The target is an IrrE N-terminal-like domain-containing protein: MDELITYLINWGFDHGFGVTFTDQLPTSLAGFSSQKDKAVWINTSWRNKPEYGFVVAHEMGHLIGGDEGINRYSSPSLSIKNEYAANVYGVKLIKNYASRQDIEINNRTAFCQTFGIPLVLADLI

The starting antibody Fv, numbered sequentially along its heavy (H:) and light (L:) chains, is: VH: QVQLVQSGAEVKKPGASVKVSCKAFGYNFTNSFAHWVRQAPGQGLEWVGWILLKLHLTNYAQKFQGRVTMTRDTSISTAYMELSRLRSDDTAVYYCARLSDVGRNFNIWGQGTMVTVSS VL: DIQMTQSPSSVSASVGDRVTIACRASESISSSLNWYQQRPGKAPQLLIYAASTLQSGVPSRFSGSGSGTDFTLTINSLQPEDFATYYCQQGLGRNITFGGGTKLEIK

Every structure and binding outcome here comes from computation, and none from experiment.

Trial 1. Does H:K54R favour or disfavour binding to the target?

Prediction: It disfavours binding. The edit swaps one positive side chain for another in CDR-H2. Neither version can be placed reliably on the target, so there are no contacts to explain the drop. The starting design remains the baseline, the best design so far.

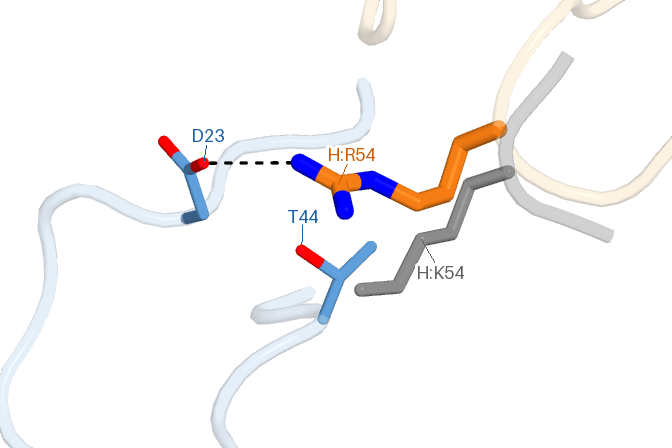
H:K54R with target residues D23 and T44, showing the old side chain in gray, the new one in orange and the target's residues in blue. These views use one predicted model apiece and draw its polar contacts as dashes; some don't hold up in repeat predictions, and the text doesn't count them.

Trial 2. What do H:F33Y, L:S32W and L:L92G do to complex formation?

Prediction: Complex formation is favoured, and the antibody now has a well-defined pose. In CDR-H1, H:Y33 rests against I9 and F13 (target residues carry no prefix) and hydrogen-bonds to the V19 backbone, presumably through the hydroxyl that phenylalanine lacks. In CDR-L1, L:W32 lays its broad ring against G16 and K38, while L:G92 in CDR-L3 only grazes F13 and D14. The edits arrive together, so none can take sole credit. All three enter the baseline.

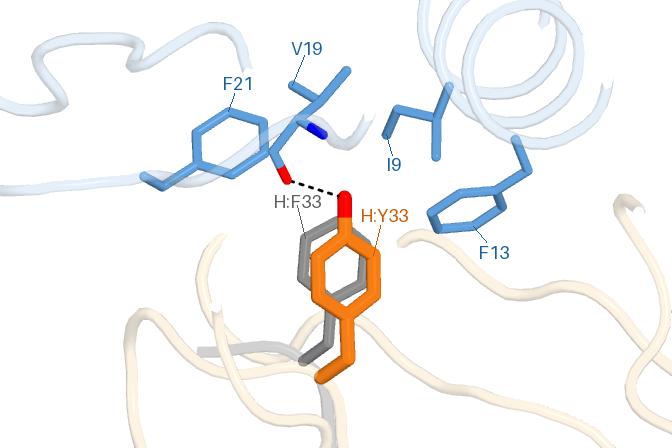
H:F33Y with target residues I9, F13, V19 and F21.

Trial 3. Is the L:R94W variant expected to be the better binder?

Prediction: No, it is expected to be far worse. In CDR-L3, L:R94 lies against N10 and D14, holding D14 through both a salt bridge and a backbone hydrogen bond. With tryptophan, the pose becomes uncertain. A bulky neutral ring cannot pair with the aspartate's negative charge, which probably contributes to the loss. Arginine stays.

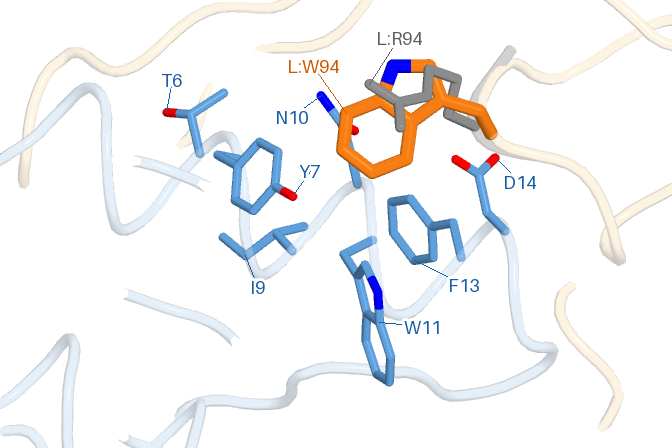
L:R94W overlaid on the baseline pose, with target residues including N10, F13 and D14.

Trial 4. Do H:L55R, H:L99V and H:R104N favour or disfavour binding?

Prediction: They strongly disfavour it. In the baseline, H:L55 in CDR-H2 sits against F21. In CDR-H3, H:L99 brushes F13, and H:R104 contacts F13 and G16 while hydrogen-bonding to the F13 backbone. The variant has no dependable pose. Putting a charge beside the nonpolar F21 ring is a plausible cost, but it cannot be separated from the other edits. None is kept.

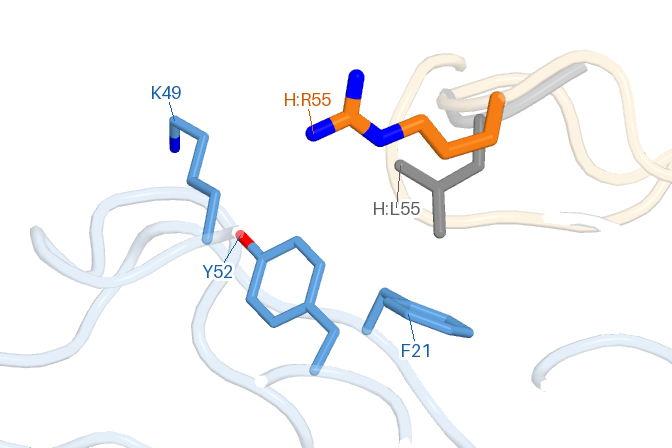
H:L55R overlaid on the baseline pose, with target residues F21, K49 and Y52.

Trial 5. How do H:S100L, L:W32A, L:G93S and L:R94S affect complex formation?

Prediction: Complex formation is strongly disfavoured, and no clear pose emerges. H:S100 in CDR-H3 has no lasting target contact to lose, and L:G93 in CDR-L3 only skims F13 and D14. The likelier culprits are the truncations, which remove the L:W32 ring from G16 and K38 and the L:R94 charge from D14. The baseline stands.

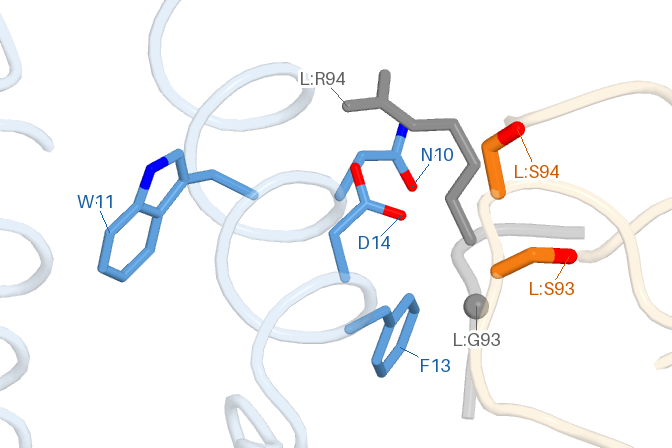
L:R94S and L:G93S overlaid on the baseline pose, with target residues N10, W11, F13 and D14.

Trial 6. Is the variant with H:N28S, H:L55Y, H:L57W and H:D101P predicted to bind better?

Prediction: No, it comes out worse, with an uncertain pose. The CDR-H2 leucines do most of the packing in this set, H:L55 against F21 and H:L57 against D2 and I5. H:N28 in CDR-H1 just reaches D23, and H:D101 in CDR-H3 just reaches T20. Larger rings may crowd the leucine sites, or proline may reshape its loop. All four edits are dropped.

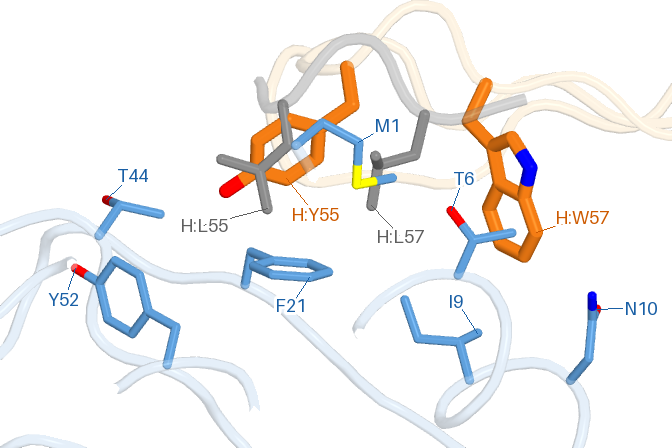
H:L57W and H:L55Y with target residues including T6, I9 and F21.

Trial 7. Does H:N59P favour or disfavour binding?

Prediction: It strongly disfavours binding. H:N59 in CDR-H2 makes only a glancing contact with N10, too little to explain why the variant loses its defined pose. Proline restricts the backbone and removes its amide hydrogen, so it may distort the segment that supports the neighbouring contacts. Asparagine stays.

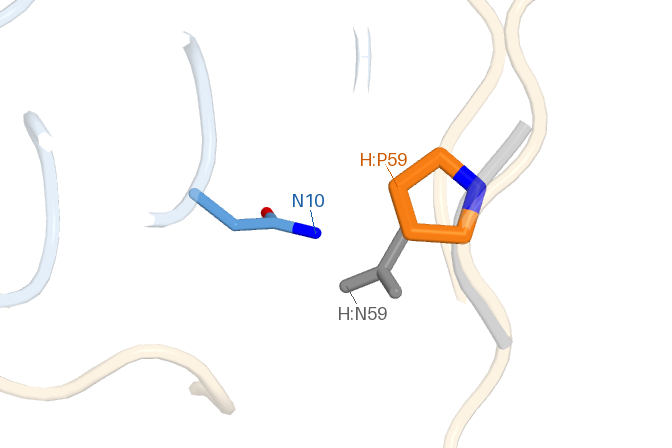
H:N59P overlaid on the baseline pose, with target residue N10.

Trial 8. What does H:D101S do to complex formation?

Prediction: Complex formation is essentially unaffected. The aspartate in CDR-H3 scarcely meets T20, whereas the smaller, neutral serine settles against it. The closer contact brings no clear gain, and the negative charge seems dispensable in this design. The baseline keeps aspartate.

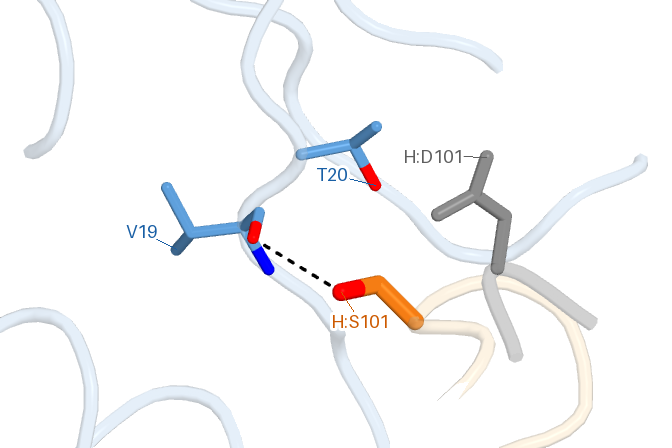
H:D101S with target residues V19 and T20.

Trial 9. Do H:A34L, H:N107D, L:W32S and L:G91A make a better predicted binder?

Prediction: No, they make a worse one, which cannot be placed with confidence. H:A34 in CDR-H1, H:N107 in CDR-H3 and L:G91 in CDR-L3 have no consistent contact with the target, although they could influence loop shape. The most direct loss is the L:W32 ring, since serine is probably too small to cover G16 and K38. The baseline is unchanged.

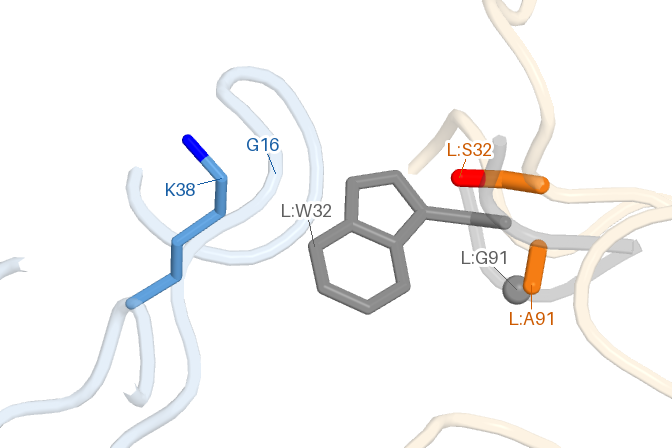
L:W32S and L:G91A with target residues G16 and K38.

Trial 10. Does L:I96F favour or disfavour binding?

Prediction: It strongly favours binding. Isoleucine at this CDR-L3 position makes no sustained contact, but phenylalanine reaches F13. That target ring already has H:Y33 and H:R104 against it, and the longer aromatic side chain probably helps bury it further. Because the edit is made alone, the gain belongs to it. L:F96 joins the baseline.

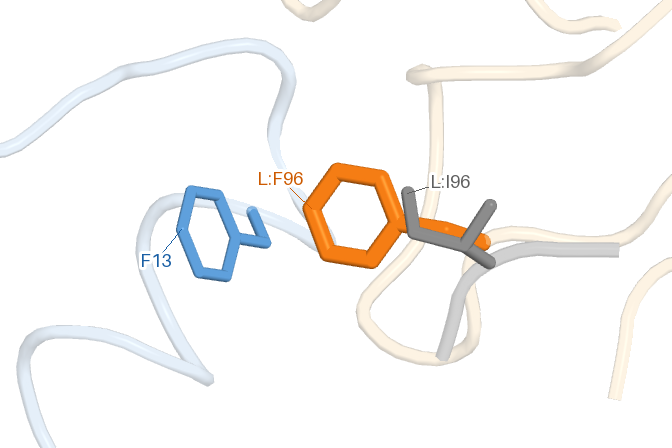
L:I96F with target residue F13.

Trial 11. How does L:W32Y affect complex formation?

Prediction: Complex formation is disfavoured. In the current baseline, L:W32 leans on K38. Tyrosine gives up that contact and instead sits against G16, hydrogen-bonding to its backbone. The new bond apparently does not make up for losing a broad ring against the lysine's long side chain. Tryptophan stays.

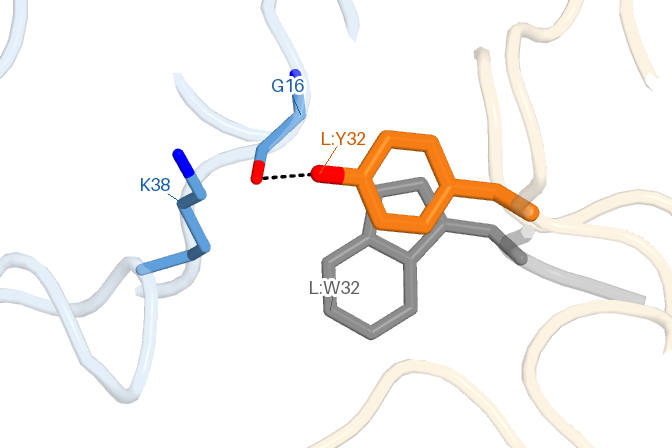
L:W32Y with target residues G16 and K38.

Trial 12. Is the variant with H:W50N, H:L52V, L:G93M and L:R94K expected to bind better?

Prediction: No, it is expected to be far worse, and its pose is unresolved. The CDR-H2 edits shrink H:W50, which covers I9 and F13, and H:L52, which meets F21. In CDR-L3, methionine adds bulk where glycine skims F13 and D14. Lysine keeps the charge of L:R94 but lacks the flat, forked tip that suits a carboxylate like that of D14. Any of these could matter, and none is kept.

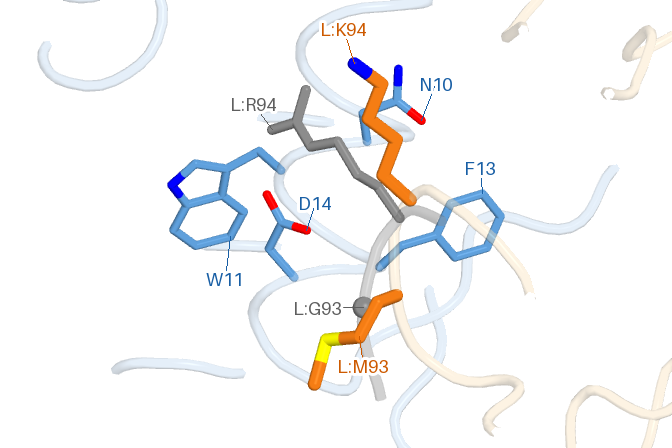
L:R94K and L:G93M overlaid on the baseline pose, with target residues N10, W11, F13 and D14.

Trial 13. Do H:N28Y, H:Y33L, H:R104M and L:G93H favour or disfavour binding?

Prediction: They strongly disfavour it. H:L33 still touches F13 but loses I9 and the bond to the V19 backbone. H:M104 lies against F13 and F17 without arginine's hydrogen bonds to their backbones. H:Y28 loses a faint contact with D23, and L:H93 only brushes F13 and D14, as glycine does.

Elsewhere, H:D101 lets go of T20. A new hydrogen bond from H:W50 to N10 and a salt bridge from H:K54 to D23 do not rescue the design. Losing the tyrosine is a reasonable suspect, though this trial does not isolate it. The baseline stands.

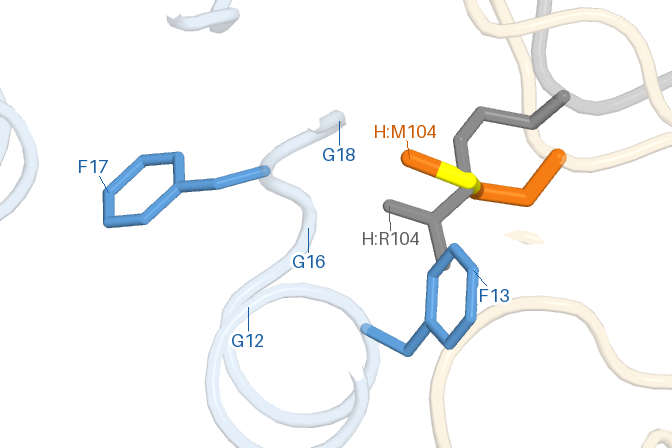
H:R104M with target residues including F13, G16 and F17.

Trial 14. What does H:K54R do to complex formation in the current baseline?

Prediction: It leaves complex formation about the same. Lysine and arginine both rest against T44, and arginine finds no new partner. The same edit is a setback in the starting design, so its effect appears to depend on the surrounding sequence. The baseline keeps lysine.

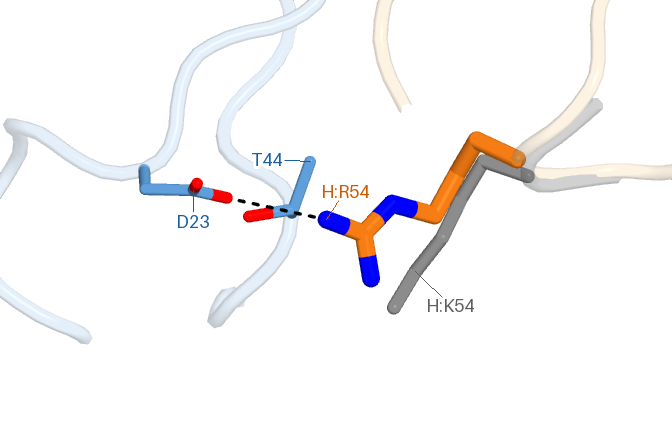
H:K54R with target residues D23 and T44.

Trial 15. Is the H:Y33W variant predicted to be the better binder?

Prediction: No, it is predicted to be far worse. Tryptophan keeps I9 and reaches F21, but gives up both F13 and the hydrogen bond to the V19 backbone. A new bond between H:N31 and D23 does not compensate. The site seems to need tyrosine's particular geometry, with a ring against F13 and a hydroxyl aimed at the backbone. Tyrosine stays.

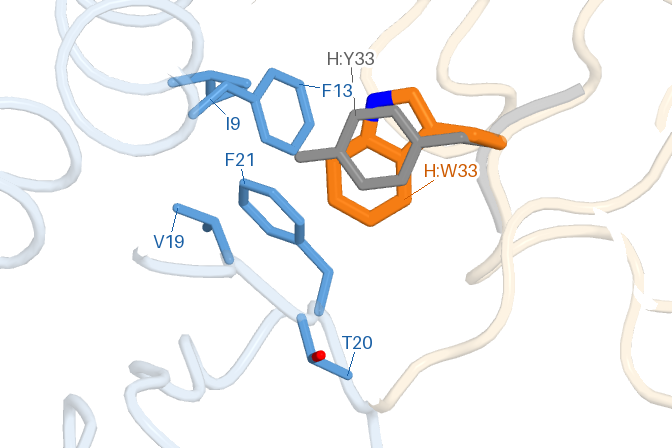
H:Y33W with target residues including I9, F13, V19 and F21.

Trial 16. Do H:N31E, H:S100N and H:R104K favour or disfavour binding?

Prediction: They strongly disfavour it, leaving no reliable pose. In the baseline, H:N31 in CDR-H1 contacts F21, H:S100 has no regular partner, and H:R104 lies against F13 and bonds to the F13 and F17 backbones. Glutamate or lysine may fit poorly beside these aromatic residues, but the contacts do not identify a cause. The edits are dropped.

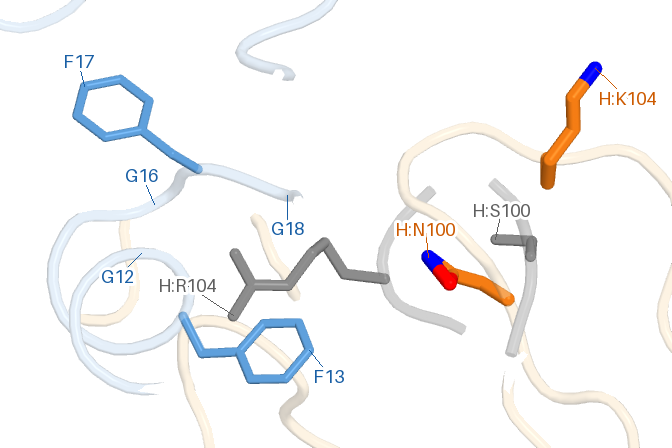
H:R104K and H:S100N overlaid on the baseline pose, with target residues including F13, G16 and F17.

Trial 17. How do H:T30L, H:N31D, H:K54R and H:R104L affect complex formation?

Prediction: Complex formation is favoured. In CDR-H1, H:L30 grazes F21, where threonine has no lasting contact. H:D31 trades F21 for packing and a hydrogen bond with T22, although it sits near the like charge of D23. H:R54 keeps T44 and now forms a salt bridge with D23, which may offset that repulsion. H:L104 gives up arginine's hydrogen bonds and fits against F13 and G16, so those bonds appear dispensable here.

Nearby, H:Y33 adds packing against V19, H:D101 leaves T20 to hydrogen-bond with W41, and the L:G93 backbone bonds to the F13 backbone. Since H:K54R alone makes little difference to this baseline and the others are not isolated, the credit goes to the set. All four are kept.

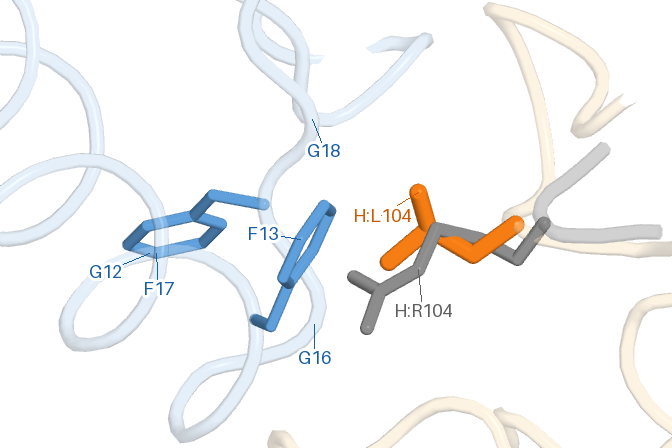
H:R104L with target residues including F13, G16 and F17.

This design is the best overall. It carries H:T30L, H:N31D, H:F33Y, H:K54R, H:R104L, L:S32W, L:L92G and L:I96F, has a confidently modelled interface, and is predicted to bind far better than the start.

Its sequence is: VH: QVQLVQSGAEVKKPGASVKVSCKAFGYNFLDSYAHWVRQAPGQGLEWVGWILLRLHLTNYAQKFQGRVTMTRDTSISTAYMELSRLRSDDTAVYYCARLSDVGLNFNIWGQGTMVTVSS VL: DIQMTQSPSSVSASVGDRVTIACRASESISSWLNWYQQRPGKAPQLLIYAASTLQSGVPSRFSGSGSGTDFTLTINSLQPEDFATYYCQQGGGRNFTFGGGTKLEIK

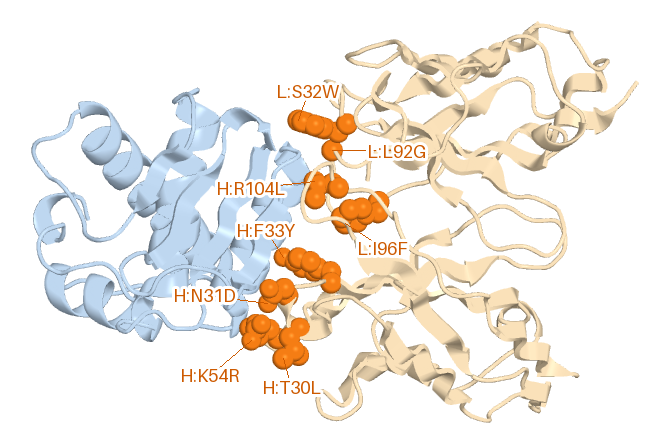
The whole final complex, with the target in pale blue, the binder in pale orange and the side chains that differ from the start as orange spheres.

Against this target, the predictions favour surrounding the helical residue F13 with aromatic and nonpolar side chains: H:Y33, H:W50, H:L99, H:L104 and L:F96. Single edits give the clearest support to L:F96 and to H:Y33, which also bonds to the V19 backbone. They also favour arginine at L:94, opposite D14, and tryptophan at L:32, against K38.

With less direct evidence, the predictions favour leucines at H:52 and H:55 against F21 and at H:57 against D2 and I5, along with glycine at L:93 beside the F13 backbone. Polar partners for T22 and D23, supplied by H:D31 and H:R54, are supported only as part of a combination, while H:101 tolerates serine as well as aspartate.

The predictions argue against proline at H:59, against removing the charge opposite D14, and against treating aromatic rings as interchangeable at H:33 or L:32. At both of those positions, variants that gain a new hydrogen bond while giving up established packing are predicted to bind worse.